# Designing a nanobody against 7,8-dihydroneopterin aldolase

The target is 7,8-dihydroneopterin aldolase from Acidobacteriota.

Target sequence: MDQVFIHRLETYCIVGVNPWEREVQQKVCLDIVMDCSTREAAADDDMAKAVDYRAVAKAVLDLVTNSRFYLVEALAEAVAKLILEVQPRVQAVTVTVSKPGAVRFAQEVGVRIRREREKPQ

Starting nanobody, numbered sequentially along the chain: QVQLVESGGGLVQAGGSLRLSCAASERTFRIYIMGWFRQAPGKEREFVAAIHWDDGHTDYADSVKGRFTISRDNNKNTISLQMNSLKPEDTAVYYCAANVRDPNGYYYDWDDHWGQGTQVTVSS

All structures and binding outcomes here are predictions, with no measured affinities behind them.

## H52Y

The starting nanobody serves as the template, the design a candidate must beat. Its CDR2 residue H52, replaced here by tyrosine, rests against target Y12 and hydrogen-bonds to the backbone of target Q25.

The candidate ranks about level, so the template stays. Tyrosine keeps those contacts and also reaches target Q26, without a predicted benefit.

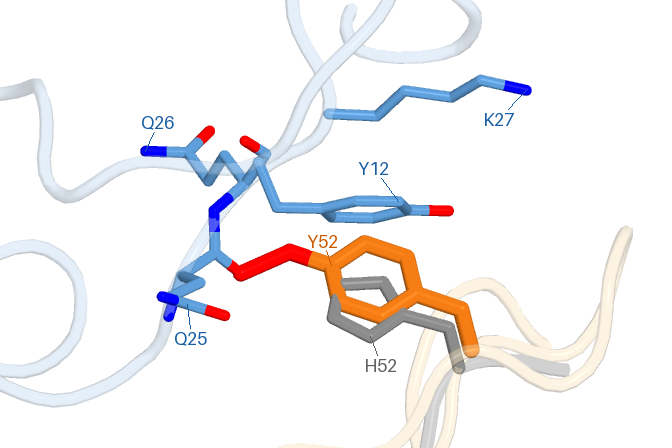
H52Y beside target Y12, Q25, Q26 and K27, with the old side chain gray, the new one orange and target residues blue. Here and below, any dashes link polar atoms that lie close in one sampled model; only those that persist from model to model count as bonds in the text.

## P103N

Binder P103, in CDR3, has no lasting contact with the target. Replacing it with asparagine leaves the prediction essentially unchanged, and the template stands. N103 finds no partner either, which suggests that this side chain matters little.

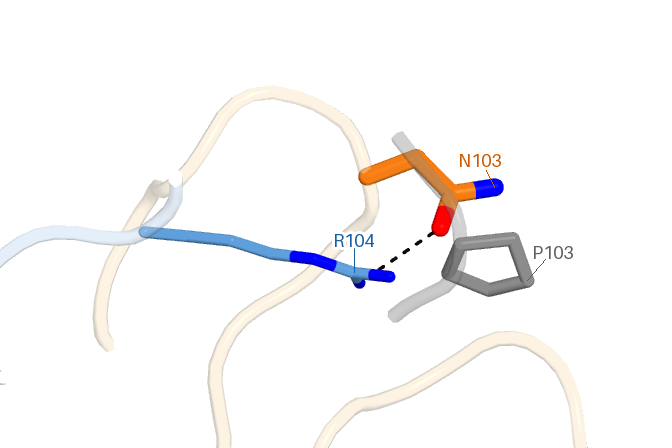
P103N with target R104.

## H52N and D112M

Binder H52, which contacts target Y12 and Q25, becomes asparagine, while CDR3's D112, with no stable partner, becomes methionine.

This candidate comes out ahead in the prediction and becomes the template. N52 only grazes the target, but M112 lies against target W20. Binder Y32, F37 and R101 gain contacts with target W20, E23 and R104 respectively, while some others lapse. A nonpolar side chain plausibly suits tryptophan better than a carboxylate does, though neither replacement is tested alone.

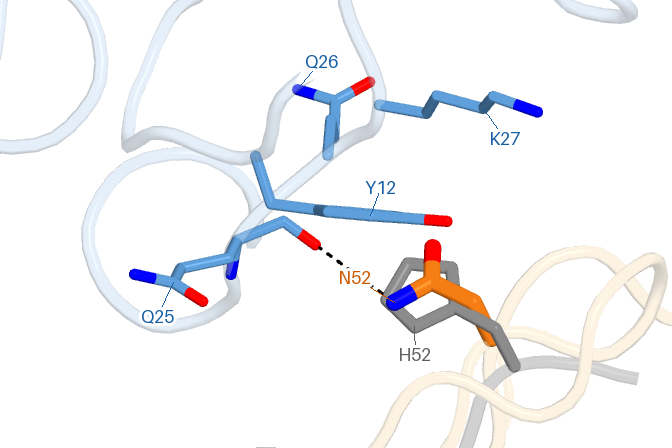
H52N with target Y12, Q25, Q26 and K27.

## N104G and M112D

In CDR3, N104, which brushes target R104, becomes glycine. M112, which meets target W20, reverts to aspartate.

The candidate ranks far worse and is dropped, with no reliable binding geometry. Losing the nonpolar contact may be responsible, but glycine could also loosen the loop.

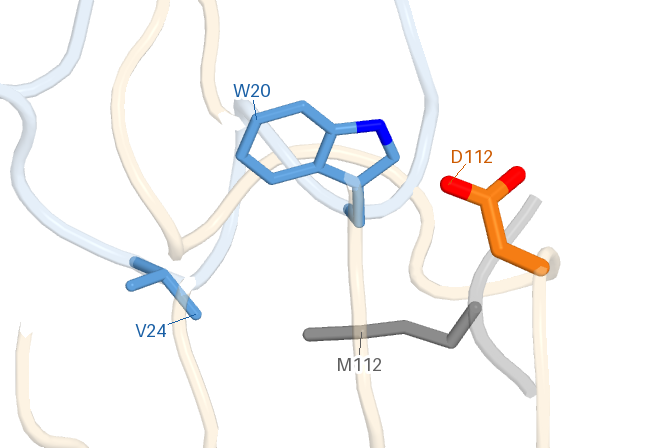
M112D, laid onto the earlier design's pose, with target W20 and V24.

## N52P

Binder N52 lightly touches target Y12 and Q25 through K27. With proline there, the candidate underperforms in silico and is set aside, its placement on the target uncertain. Since histidine, tyrosine and asparagine are all tolerated, proline's constrained backbone and missing amide hydrogen are likely causes.

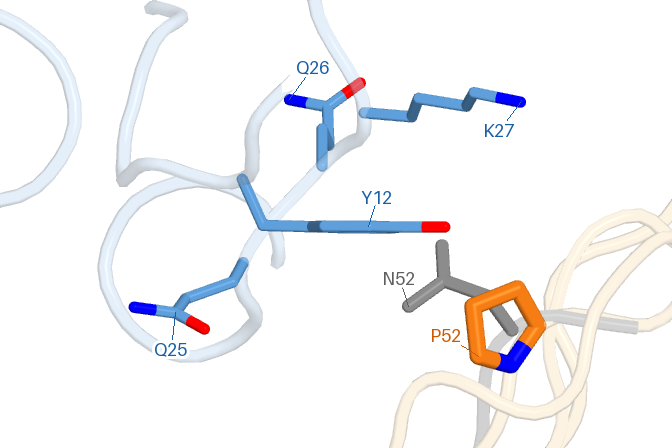
N52P with target Y12, Q25, Q26 and K27.

## Y32I and N52S

CDR1's Y32 lies against target W20 and Q26 and hydrogen-bonds to Q26, while binder N52 sits loosely near target Y12. They become isoleucine and serine.

The pair comes out behind in the prediction, and the template holds. Neither new residue keeps a dependable contact, perhaps because the shorter side chains cannot reach.

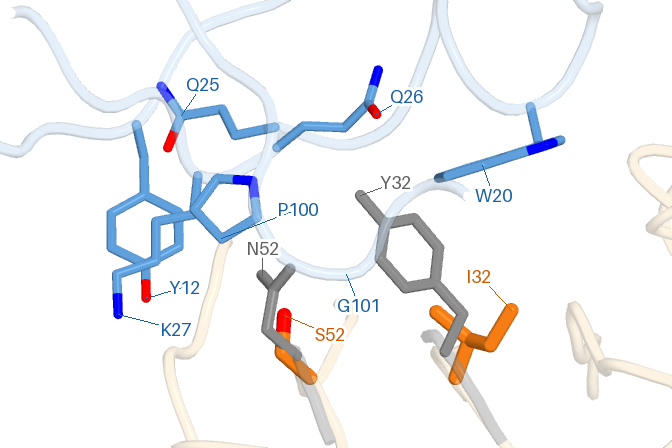
Y32I and N52S with target residues including Y12, W20, Q25 and Q26.

## Y32S and D59E

Serine replaces binder Y32, the partner of target W20 and Q26. Glutamate replaces CDR2's D59, which leans on target Q25.

This candidate ranks worse and is discarded. E59 adds a hydrogen bond to the Q25 backbone, but S32 loses touch and the nanobody shifts, breaking the salt bridge from binder D55 to target K27. The new bond apparently cannot offset the losses.

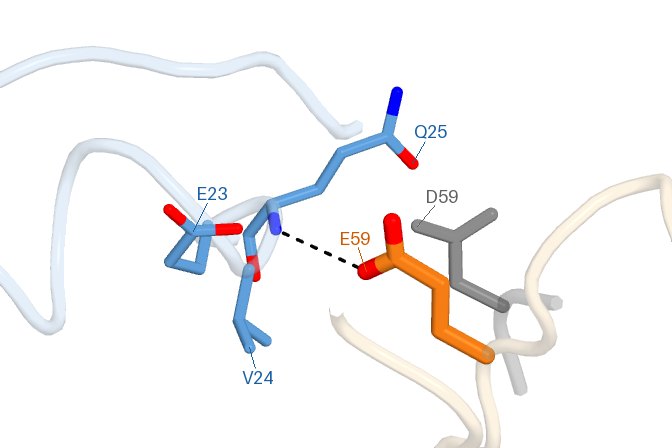
D59E with target E23, V24 and Q25.

## Y108G

CDR3's Y108 rests against target A102. With glycine in its place, the candidate outperforms in silico and becomes the template.

G108 has no persistent contact, and binder P103 and G105 lose backbone hydrogen bonds to target R104. The contacts do not explain the gain, though a less bulky loop may settle more easily.

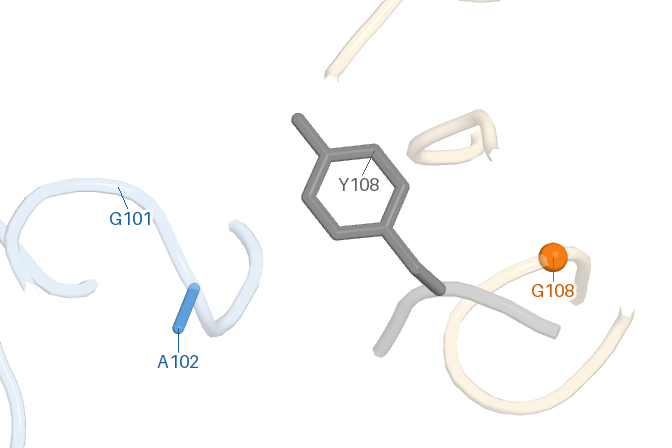
Y108G with target G101 and A102.

## Y32H and D59E

Binder Y32 now touches target G101 and A102 as well as W20 and Q26. It becomes histidine, and binder D59, against target Q25, becomes glutamate.

The prediction puts this candidate far behind, so the template remains. No trustworthy complex emerges. The smaller, more polar ring may suit W20 poorly, but E59 could share the blame.

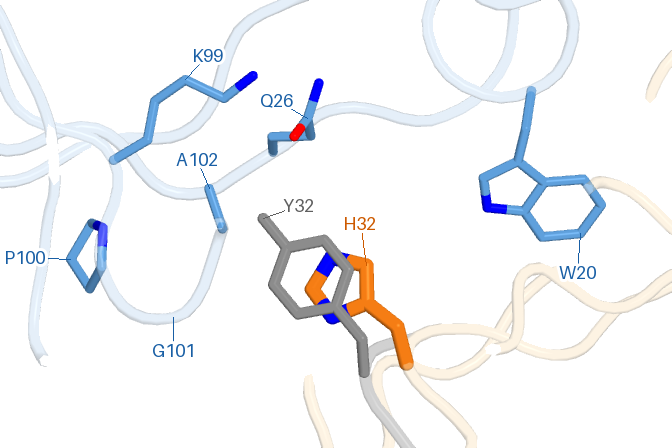
Y32H with target residues including W20, Q26, G101 and A102.

## Y32F

This replacement removes only the hydroxyl of binder Y32, the residue that hydrogen-bonds to target Q26 and touches W20, G101 and A102.

The candidate ranks worse and is not kept. F32 retains only the W20 contact, suggesting that the hydroxyl helps seat the ring in this template.

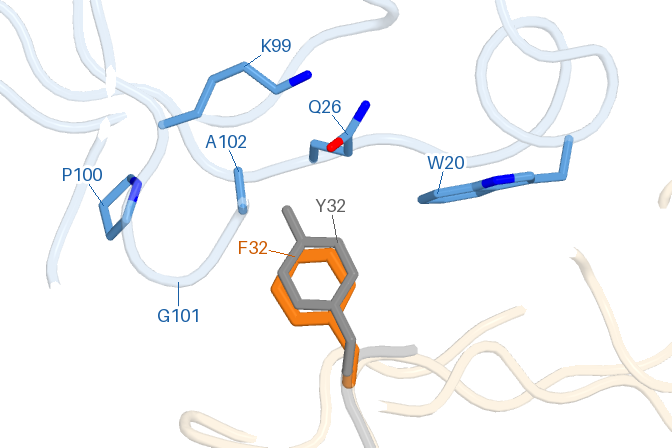
Y32F with target residues including W20, Q26, G101 and A102.

## D59N and D109F

Binder D59, against target Q25, becomes asparagine. CDR3's D109, at the fringe of target W20, becomes phenylalanine.

Together they underperform in silico, leaving the template in place. N59 only skims target E23 through Q25, and F109 finds no partner, although binder P103 regains its backbone bond to target R104. An exposed ring or the weakened Q25 contact could account for the loss.

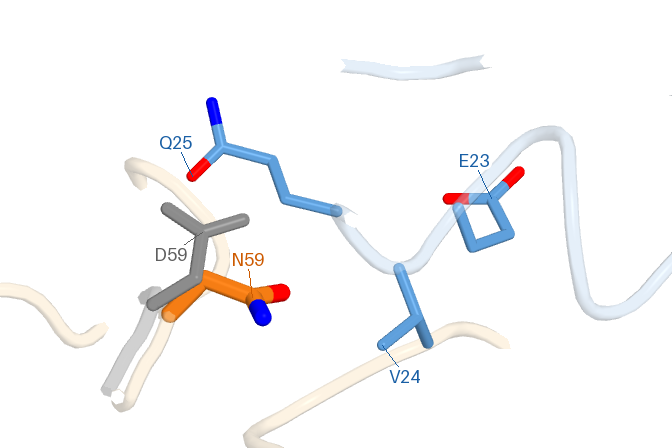
D59N with target E23, V24 and Q25.

## T28D and N104V

CDR1's T28, which grazes target R104, becomes aspartate, and binder N104, now out of contact, becomes valine.

The ranking hardly moves, and neither replacement is retained. D28 forms a salt bridge with R104, while V104 remains unengaged. Exposed charge pairs often yield little, since water already solvates both partners well.

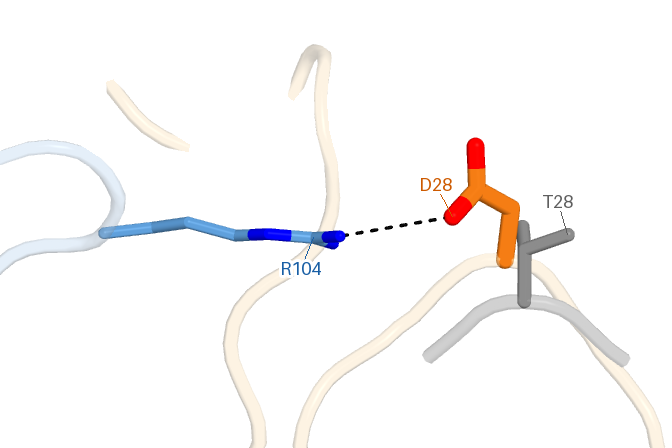
T28D with target R104.

## A50S and N99V

CDR2's A50, just touching target V24, becomes serine. CDR3's N99, against target W20, becomes valine.

This candidate ranks better and takes over as the template. S50 remains marginal and V99 keeps the W20 contact. Binder W110 now meets W20 and hydrogen-bonds to the target G101 backbone, and the contact with V24 passes from binder F47 to M112. Valine plausibly makes a better nonpolar neighbor for tryptophan, but its contribution is not isolated.

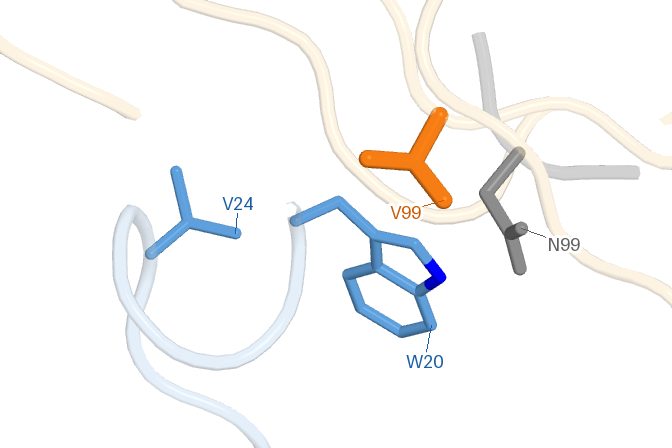
N99V with target W20 and V24.

## N52P and H57Y

CDR2's N52 and H57 both now rest against target Y12 and hydrogen-bond to Q25, N52 to its backbone. They become proline and tyrosine.

The candidate comes out far behind in the prediction and is dropped. Y57 preserves the histidine's contacts, whereas P52 touches Y12 but cannot donate the hydrogen bond. Proline is the likelier cause, given its earlier result alone.

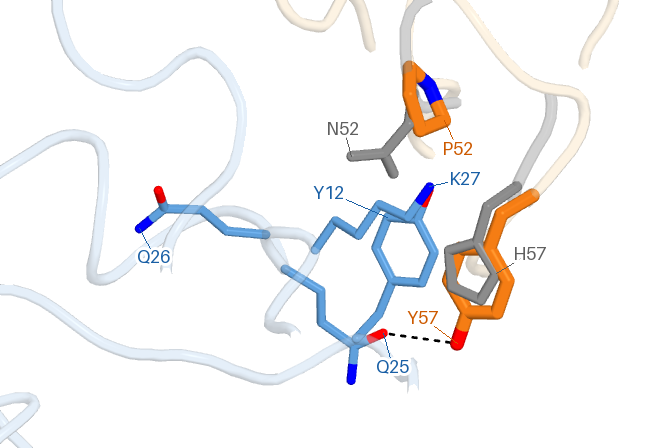
H57Y and N52P with target Y12, Q25, Q26 and K27.

## R101N and Y107Q

In CDR3, R101 lies against target R104 despite their like charges, and Y107 brushes the same arginine. They become asparagine and glutamine.

The result is a computed tie, so the template is unchanged. N101 hydrogen-bonds to R104, Q107 has no stable contact, and binder W110 gains a bond to the target A102 backbone. Relieving the apparent repulsion brings no net advantage here.

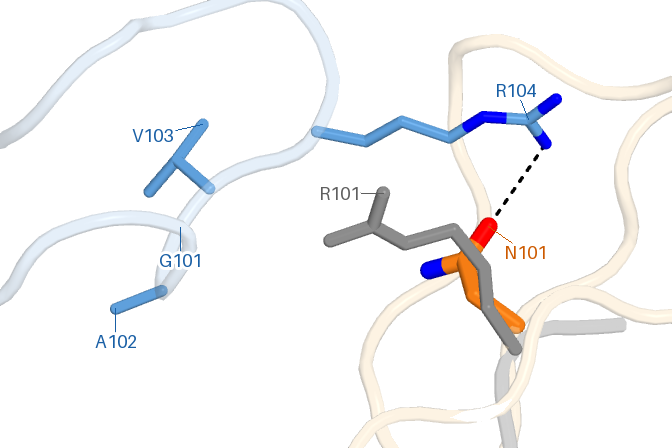
R101N with target G101, A102, V103 and R104.

## Y32F and Y107G

Phenylalanine again replaces binder Y32, which contacts target W20 and hydrogen-bonds to Q26. Glycine replaces binder Y107, at the edge of target R104.

The pair outperforms in silico and becomes the template. F32 keeps only W20, and G107 has no lasting contact, but binder G108 and D109 newly engage R104. Binder M112 leaves W20 and gains target E23, and H57 loses its bond to Q25. Because Y32F alone fell behind on an earlier template, a more flexible CDR3 is a plausible explanation, although that template also differed at positions 50 and 99.

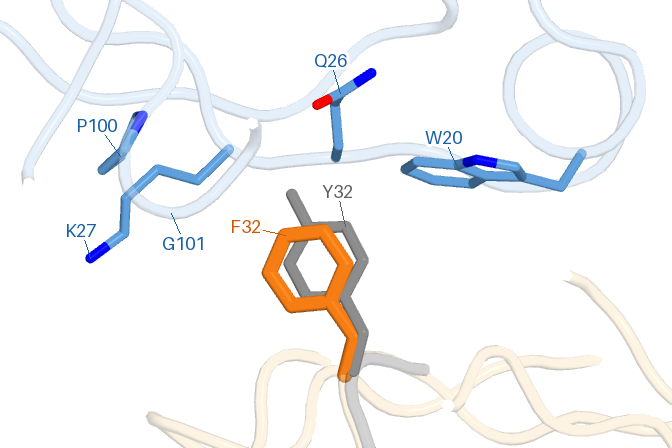
Y32F with target residues including W20, Q26 and G101.

## F32M and D55Y

Binder F32, against target W20, becomes methionine. CDR2's D55, which hydrogen-bonds to target Y12 and pairs with K27, becomes tyrosine.

The candidate ranks far worse, without a dependable docking geometry, and is discarded. Removing either the ring or the charge could explain this.

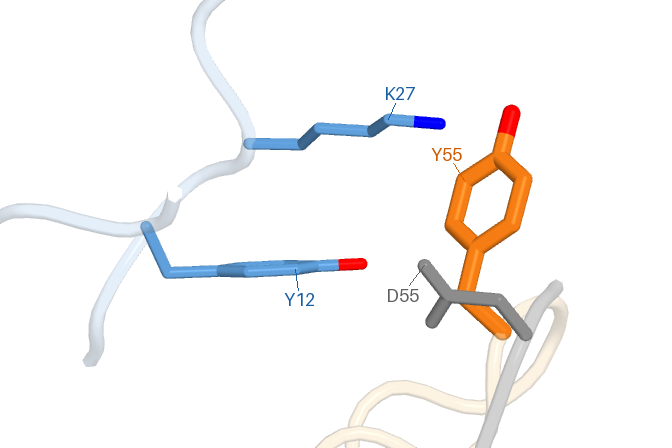
D55Y with target Y12 and K27.

## The final design

The best design overall carries Y32F, A50S, H52N, N99V, Y107G, Y108G and D112M. It ranks far better than the start, and its interface is predicted with confidence.

Final sequence: QVQLVESGGGLVQAGGSLRLSCAASERTFRIFIMGWFRQAPGKEREFVASINWDDGHTDYADSVKGRFTISRDNNKNTISLQMNSLKPEDTAVYYCAAVVRDPNGYGGDWDMHWGQGTQVTVSS

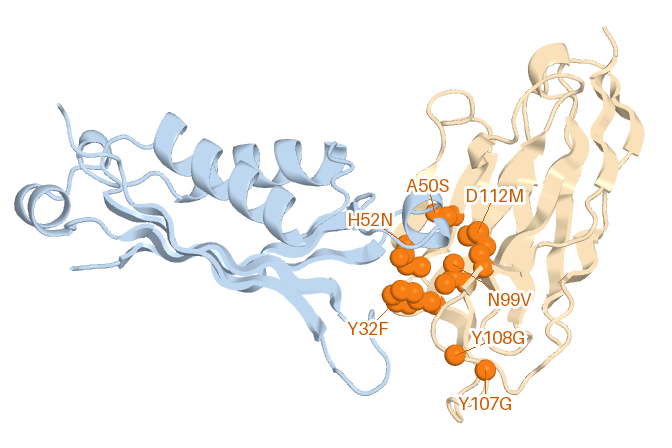
The final complex, with the target pale blue, the binder pale orange and side chains that differ from the start as orange spheres.

## What this target wants from a binder

The predictions favor nonpolar cover for the target's W20 and V24. Binder F32, V99 and W110 surround W20, while I33, F37 and M112 meet V24. Framework R45 pairs with neighboring target E23. Position 32 fares best with tyrosine or phenylalanine, depending on the rest of the design.

At target Y12, Q25 and K27, the models favor a polar CDR2, with a hydrogen-bond donor at 52, histidine at 57 and aspartates at 55 and 59. Near target R104, they favor glycines at binder 107 and 108, with D102, G108 and D109 supplying hydrogen bonds that involve backbone atoms. Candidates that add a salt bridge or remove a like charge there gain nothing overall.

The predictions argue most directly against proline at 52. Other residues at 32, replacements at 55 or 59, and a return to aspartate at 112 also look unfavorable, though each is seen only alongside another replacement.